# Reading the interface between a minibinder and a flavin reductase-like protein

Our target was a flavin reductase-like domain-containing protein from Actinomycetes, and the sequence may cover just one domain. Its site was a largely hydrophobic patch of strands bordered by loops.

The target sequence: MLGHFITGVTIVTAIHADEPVGFTCQSFGALSMDPPLVLLCPSKASASWPKAAASGRFGVNVLANNQIELCRRFAVSGGDKFADVTWTAAKLSGAPKLAGTVSWLECEIVTVHEAGDHWIVVARVLDLATVTDQQPLTFFRGTLAGFSSHEPPESPRVLATPASSNSNG

The starting binder, 75 residues long: GLTPPEKLQELMREAEERVDERPELKDPDDRAKAFVETLAELVREELAKLPKDSPEHAFFKAILGVVEEIAAEMQ

Modelled complex:
């Protein structure tokens, strides 16, 4: 829920030209509850961001700590990223809602700013759902880590809670 | 080293932790305002460490502008 700040690793998804598109976005954070706003910093090198942004609306899938493989799958160019991935279409937009994530957000672009080799995107949250009780996947000190309320990370490493992964690797 | 977006993610998590350490903040709107204000402070601290002609400084200066604009709208 937005009452708990959502920061972490996400996969941005959308439908573009009747095809699913998606890419990993490591810089995501909720900024405001009223109005409900989020911040994303997609790379300008992303071939997927312009497609995801074309309608002005996109989905955000906040990854669970057991979804490192899914994160890696959507972080690279090429191939059919969705071929072995379980998802359902969002009712109005058709954007892929990925299975097993922490939460789903449907977003509408408010502003886009240039910042060197990245965009800074502010988006309004049109819809939000808690999908699972899993801990979020976080990026910390150059590594991906599973966030845990029991032991915060102190150094670059991957931290995972005890949950099996169904992500495509 | 960290890329600017990776560093930003660290600052956002720090801001979240600082807000979580304030038990008087229970209302979600108050918590969001505190988060955005704290993030602005952390970004200003980061900017102070960076050479003004660096790409990193340009990135965080743009982030600060966005965060401050949102903070002002939450007034």
């Amino acid at each position: 829920m937005l009452g708990h700040f959502i920061t972490g690793v996400t996969i941005v998804t959308a439908i573009h030209a009747d095809e699913p598109v998606g890419f990993t976005c490591q810089s995501f954070g909720a900024l405001s509850m009223d109005p409900p706003l989020v911040l994303l910093c997609p790379s300008k090198a992303s071939a997927s961001w312009p497609k995801a942004a074309a309608s002005g609306r996109f989905g955000v899938n906040v990854l669970a700590n057991n979804q490192i493989e899914l994160c890696r799958r959507f972080a690279v160019s090429g191939g059919d990223k969705f071929a072995d991935v379980t998802w359902t279409a969002a009712k109005l937009s058709g954007a892929p809602k990925l299975a097993g994530t922490v939460s789903w957000l449907e977003c509408e672009i408010v502003t886009v700013h240039e910042a060197g080799d990245h965009w800074i995107v502010v988006a309004r949250v049109l819809d939000l759902a808690t999908v699972t009780d899993q801990q979020p996947l976080t990026f910390f000190r150059g590594t991906l880590a599973g966030f845990s309320s029991h032991e915060p990370p102190e150094s670059p490493r991957v931290l995972a809670t005890p949950a099996s992964s169904n992500s495509n690797g | 080293g960290l890329t600017p977006p990776e560093k930003l993610q660290e600052l956002m998590r720090e801001a979240e932790e600082r807000v979580d350490e304030r038990p008087e903040l229970k209302d979600p709107d108050d918590r969001a305002k505190a988060f955005v204000e704290t993030l602005a402070e952390l970004v200003r601290e980061e900017l102070a460490k960076l050479p003004k002609d660096s790409p990193e400084h340009a990135f965080f200066k743009a982030i600060l502008g966005v965060v401050e604009e949102i903070a002002a709208e939450m007034q």

The binder's three helices faced this patch, the first reaching the target's F5, H118 and F139, the second L31 to M33, and the third C41, H113 and I120. Every structure and change in binding here was computed, not measured. Each design made substitutions in the incumbent, the best binder so far, and was compared with it.

## 1. E10S and F35Y

Following E10S and F35Y, the predicted complex was about as stable as before. Binder E10 had only grazed the target's F140 and R141, and serine held no lasting contact. Tyrosine leaned on target F5 just as phenylalanine had, suggesting that either ring served. The starting binder remained the incumbent.

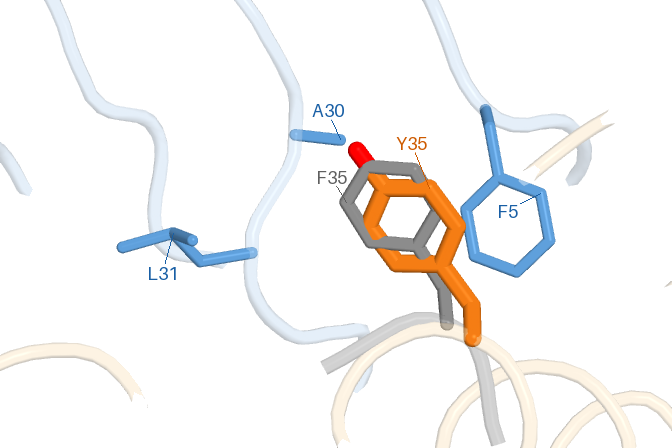
F35Y beside target F5, A30 and L31, with the old side chain gray, the new one orange and target residues blue. Here and below, any dashes link polar atoms that lie close in one sampled model; some don't hold up in repeat predictions, and the text doesn't count them.

## 2. L2D and D29V

Our calculations indicated that L2D with D29V was roughly neutral toward complex formation. Aspartate only brushed target R141, where leucine had rested. Valine removed a negative charge near target D34 but found no partner. Some peripheral packing also disappeared, and neither substitution was kept.

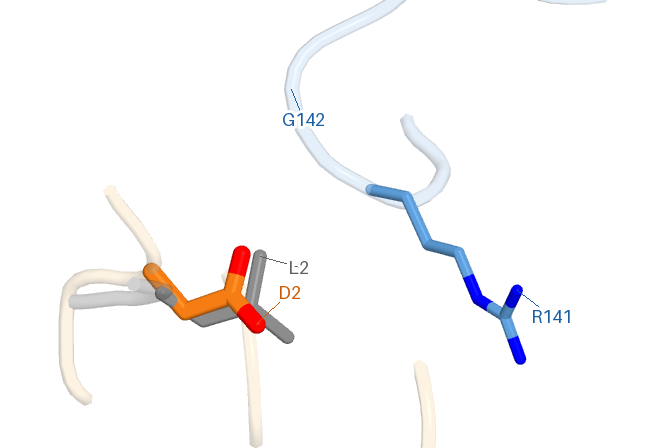
L2D near target R141 and G142.

## 3. P5E and A32F

Together, P5E and A32F weakened predicted affinity. Binder P5 had lain against target H118, and A32 against target S32 and M33. The variant could not be placed reliably, so its contacts were unknown. Either the new charge or the rigid ring might have been responsible, and both were dropped.

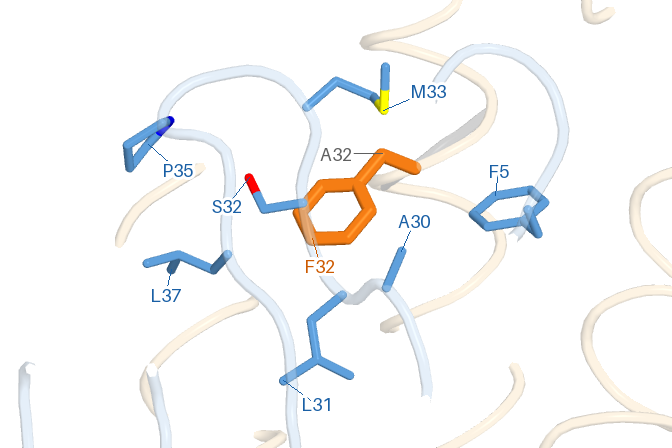
A32F laid onto the earlier design's pose, near target F5, L31, S32 and M33.

## 4. L2N and A62V

The binder carrying L2N and A62V outperformed the incumbent in predicted binding. Asparagine let go of target R141. On helix 3, alanine had scarcely reached the target, whereas valine nestled against its H113, A115 and I120. Binder F59 and V66 also gained contacts, with target I120 and V122 respectively. Better hydrophobic filling seemed the likely reason, although valine was not tested alone. This design became the incumbent.

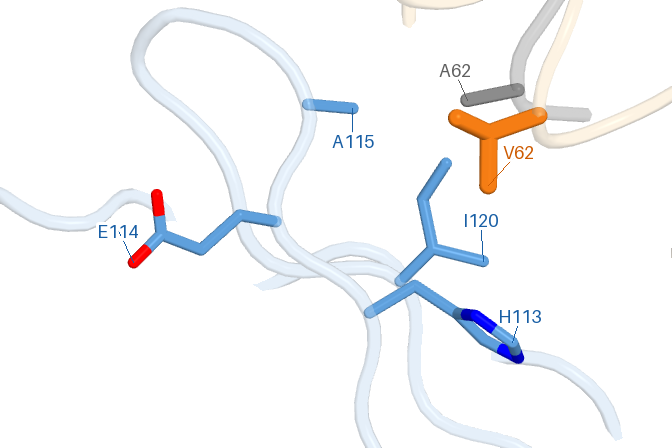
A62V beside target H113, E114, A115 and I120.

## 5. P5D and E10D

Relative to the incumbent, P5D with E10D was predicted to bind worse. Proline had touched both C41 and H118 of the target. Aspartate hydrogen-bonded to H118 but lost C41, and the pose shifted. Binder position 10 had no stable partner before or after. The new bond may have been a poor trade for proline's nonpolar fit, and we kept the incumbent.

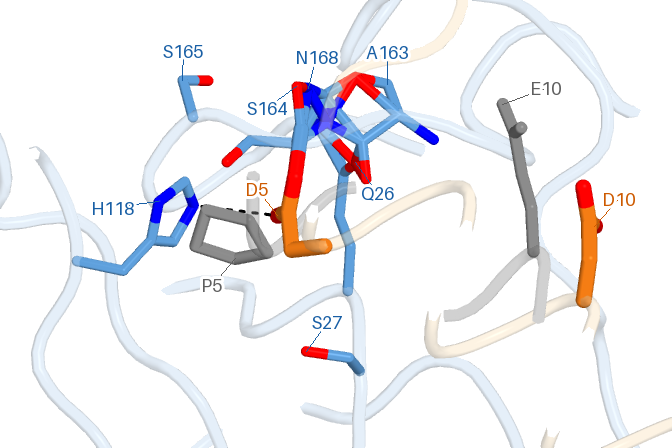
P5D and E10D, with target Q26, S27 and H118.

## 6. F59M and I63Y

After F59M and I63Y, the modelled complex was far less stable. Binder F59 had covered target C41, A115 and I120, while I63 met target L39 and I120. No trustworthy pose emerged. Replacing a flat ring with a flexible chain, and a compact side chain with a large phenol, plausibly disrupted this hydrophobic cluster. Both were discarded.

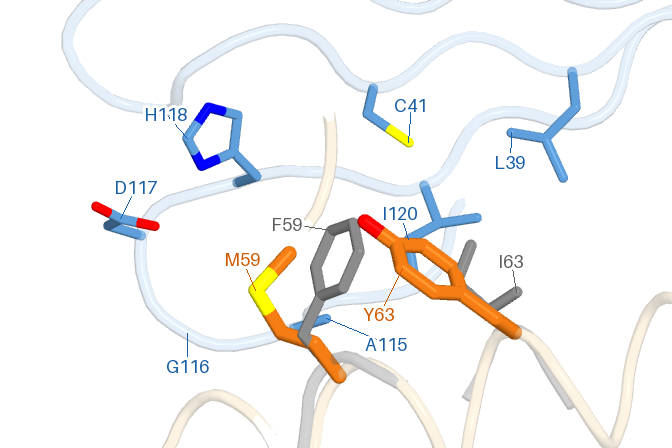
F59M and I63Y among target L39, C41, A115, H118 and I120.

## 7. E6D and R13H

The calculations found that E6D with R13H made little difference to complex formation. The shorter aspartate only skimmed target Q26 and F139, where glutamate had packed against F139. Histidine met target F140 instead of arginine's partner, T138. This edge appeared tolerant, and the incumbent stood.

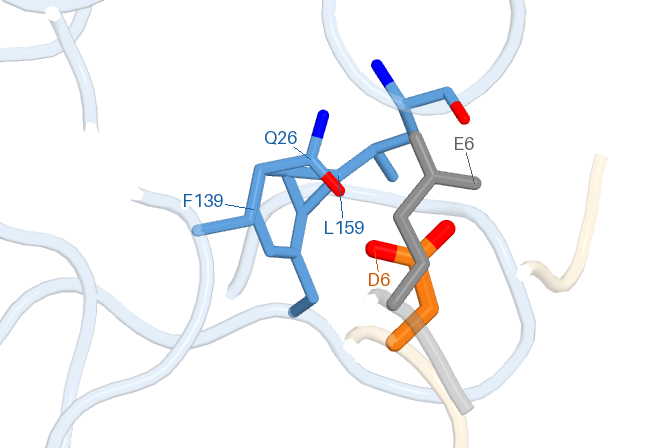
E6D near target Q26, F139 and L159.

## 8. P5E and A32N

Pairing P5E with A32N lowered predicted affinity. Glutamate touched target S27 and hydrogen-bonded to H118, but gave up proline's contact with C41. Asparagine added to alanine's contact with target M33, touching S32 and bonding to the L31 backbone. Elsewhere, binder E16 lost a hydrogen bond to target T7. Polar groups must shed water to bind, which perhaps offset the new bonds. Neither substitution was retained.

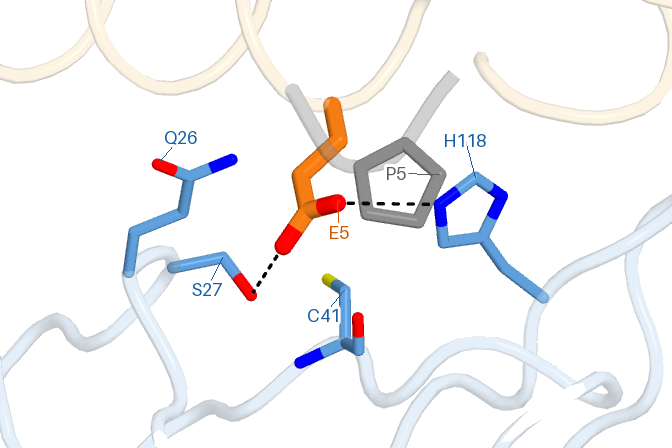
P5E beside target Q26, S27, C41 and H118.

## 9. P5R

With P5R alone, the binder fell far short of the incumbent in predicted binding. A long, charged side chain replaced the ring that sat against target C41 and H118, and the binder's placement became uncertain. This isolated position 5 as sensitive, perhaps because proline both fitted snugly and suited the start of helix 1. Proline stayed.

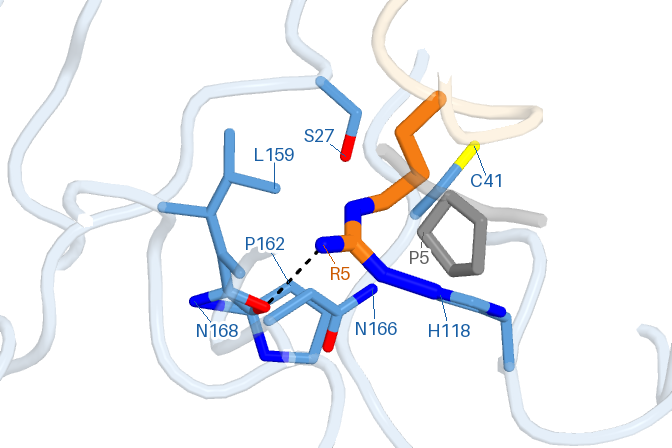
P5R near target S27, C41 and H118.

## 10. A32M

Compared with the incumbent, A32M was expected to bind better. Alanine had reached only target M33, while methionine spread across the target's F5, A30, L31, S32 and M33. Binder V36 also regained target L31. A flexible, nonpolar chain could apparently follow this surface. Phenylalanine and asparagine had been tried here only alongside P5E, so their own effects remained unclear. A32M joined the incumbent.

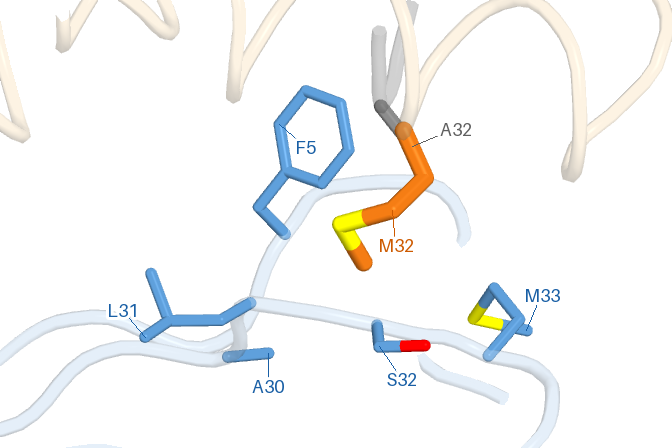
A32M against target F5, A30, L31, S32 and M33.

## 11. E6Q

Following E6Q, the computed stability of the complex was essentially unchanged. Glutamate had only brushed target Q26 in this incumbent's model, and glutamine made no persistent contact. The charge seemed to contribute little, and the substitution was not adopted.

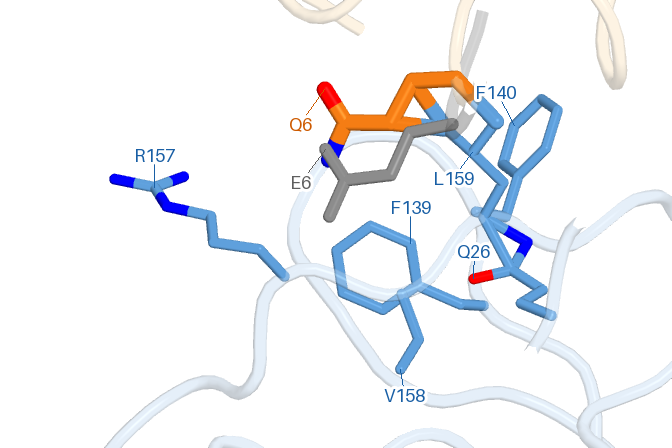
E6Q near target Q26, F139 and F140.

## 12. E17P and F59L

Our calculations indicated that E17P with F59L strongly disfavored complex formation. Binder E17 had merely grazed target S148, but proline within helix 1 would remove a backbone hydrogen bond. Leucine kept phenylalanine's contacts with target A115 and I120, exchanging C41 for H118. Packing on target V122 and L37 also vanished. A distorted helix, the missing ring or both could explain this result, and both substitutions were rejected.

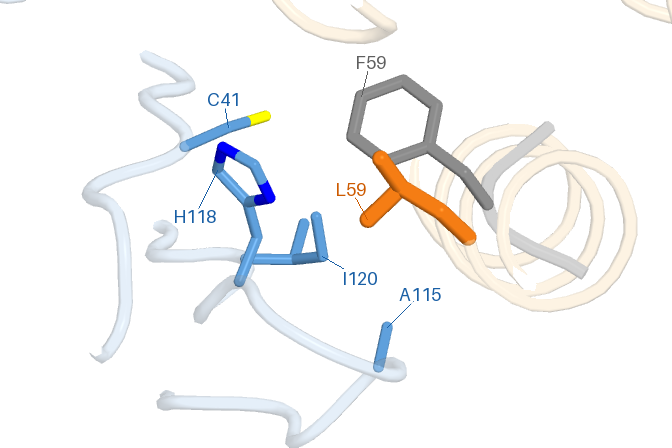
F59L beside target C41, A115, H118 and I120.

## 13. P5L and E16R

Combining P5L and E16R sharply weakened predicted affinity. Leucine preserved proline's contacts with target C41 and H118. Arginine still lay against target F5 but lacked glutamate's hydrogen bond to T7. That bond or proline's backbone constraint may have mattered, though the contacts hardly explained so large a drop. The incumbent was retained.

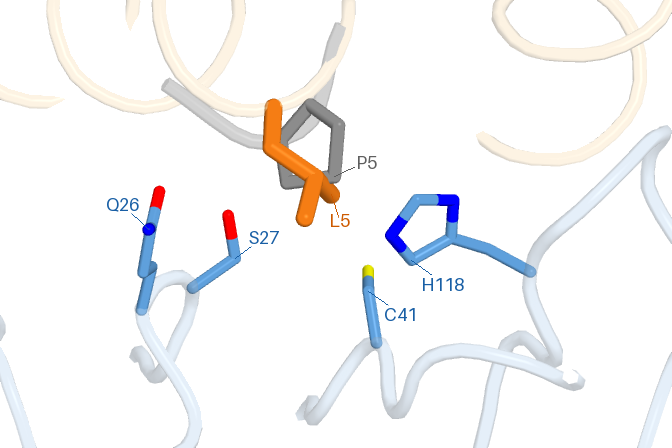
P5L near target Q26, S27, C41 and H118.

## 14. P5Y and V62F

The binder bearing P5Y and V62F trailed the incumbent badly in predicted binding. Aromatic rings replaced two compact residues, proline against target C41 and H118, and valine against target H113, A115 and I120. Crowding was plausible, but without a dependable pose it could not be located. Neither went forward.

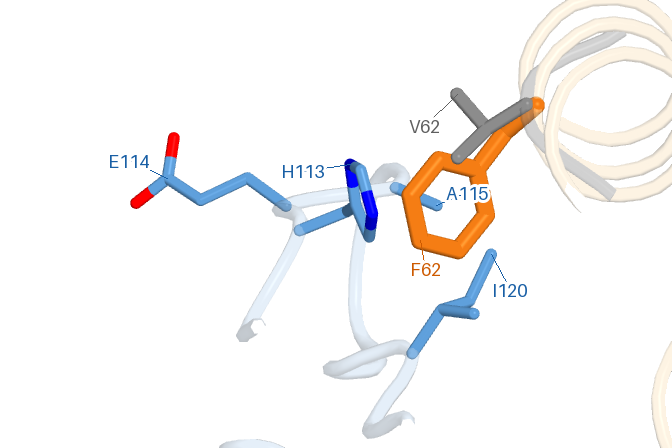
V62F laid onto the earlier design's pose, near target H113, E114, A115 and I120.

## 15. D29R and P55N

Against the incumbent, D29R with P55N was predicted to bind better. Arginine, like aspartate, only grazed target M33. Asparagine came lightly against target G116 and D117, where proline had no regular partner. Such faint contacts did not explain the gain, though reversing a charge near target D34 might have helped. Both substitutions entered the incumbent.

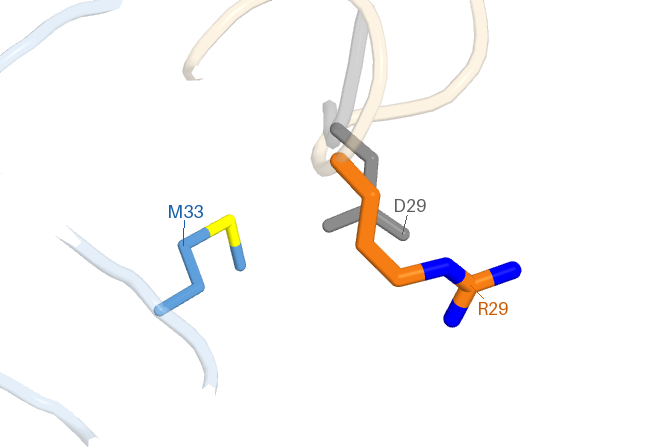
D29R near target M33.

## 16. E6Q and E10Q

With E6Q and E10Q, the modelled complex was about equally stable. Binder E6 now rested on target Q26 and F139; glutamine kept F139 and hydrogen-bonded to Q26. Position 10 again had no lasting partner. The extra bond brought no evident benefit, so the incumbent stayed.

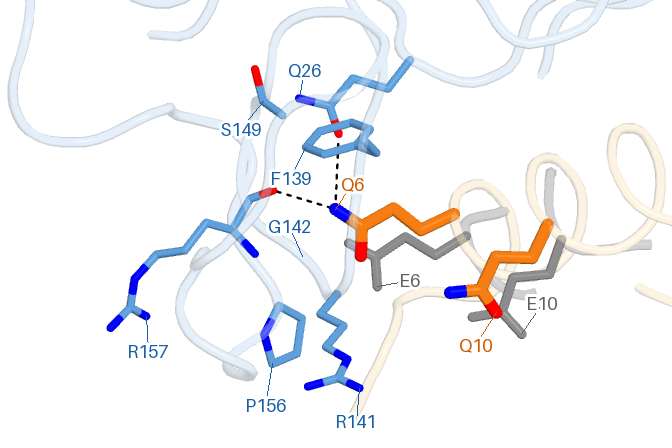
E6Q and E10Q near target Q26, F139 and R141.

## What this target wanted

The best design came from step 15 and carried L2N, D29R, A32M, P55N and A62V. It was predicted to bind far better than the starting binder, with a confidently modelled interface.

Its sequence: GNTPPEKLQELMREAEERVDERPELKDPRDRMKAFVETLAELVREELAKLPKDSNEHAFFKVILGVVEEIAAEMQ

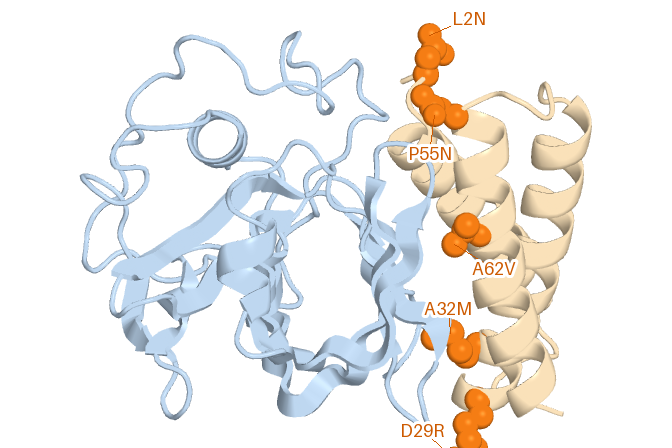
The final complex, with the target pale blue, the binder pale orange and side chains differing from the start as orange spheres.

The predictions favored well-fitted nonpolar side chains. Binder F59, V62, I63, V66 and I70 covered the strands around target I120, H113 and L37, with compact valine apparently suiting position 62. Flexible methionine at binder position 32, the only gain traced to a single substitution, lay along target A30 to M33. Proline was preferred at binder position 5, against target C41 and H118, since every design replacing it fared worse.

In the final model, binder E16, V19 and an aromatic ring at 35 surrounded target F5, while binder Q9 bonded to the target's F28 backbone. Binder positions 6, 10 and 13 tolerated the polar alternatives tried, and R29 with N55 was favored as a pair.

The predictions argued most directly against arginine at binder position 5. Paired substitutions also suggested avoiding large rings at 62 and 63, loss of the ring at 59, arginine at 16, proline in the middle of helix 1, and hydrogen bonds bought at the expense of nonpolar packing.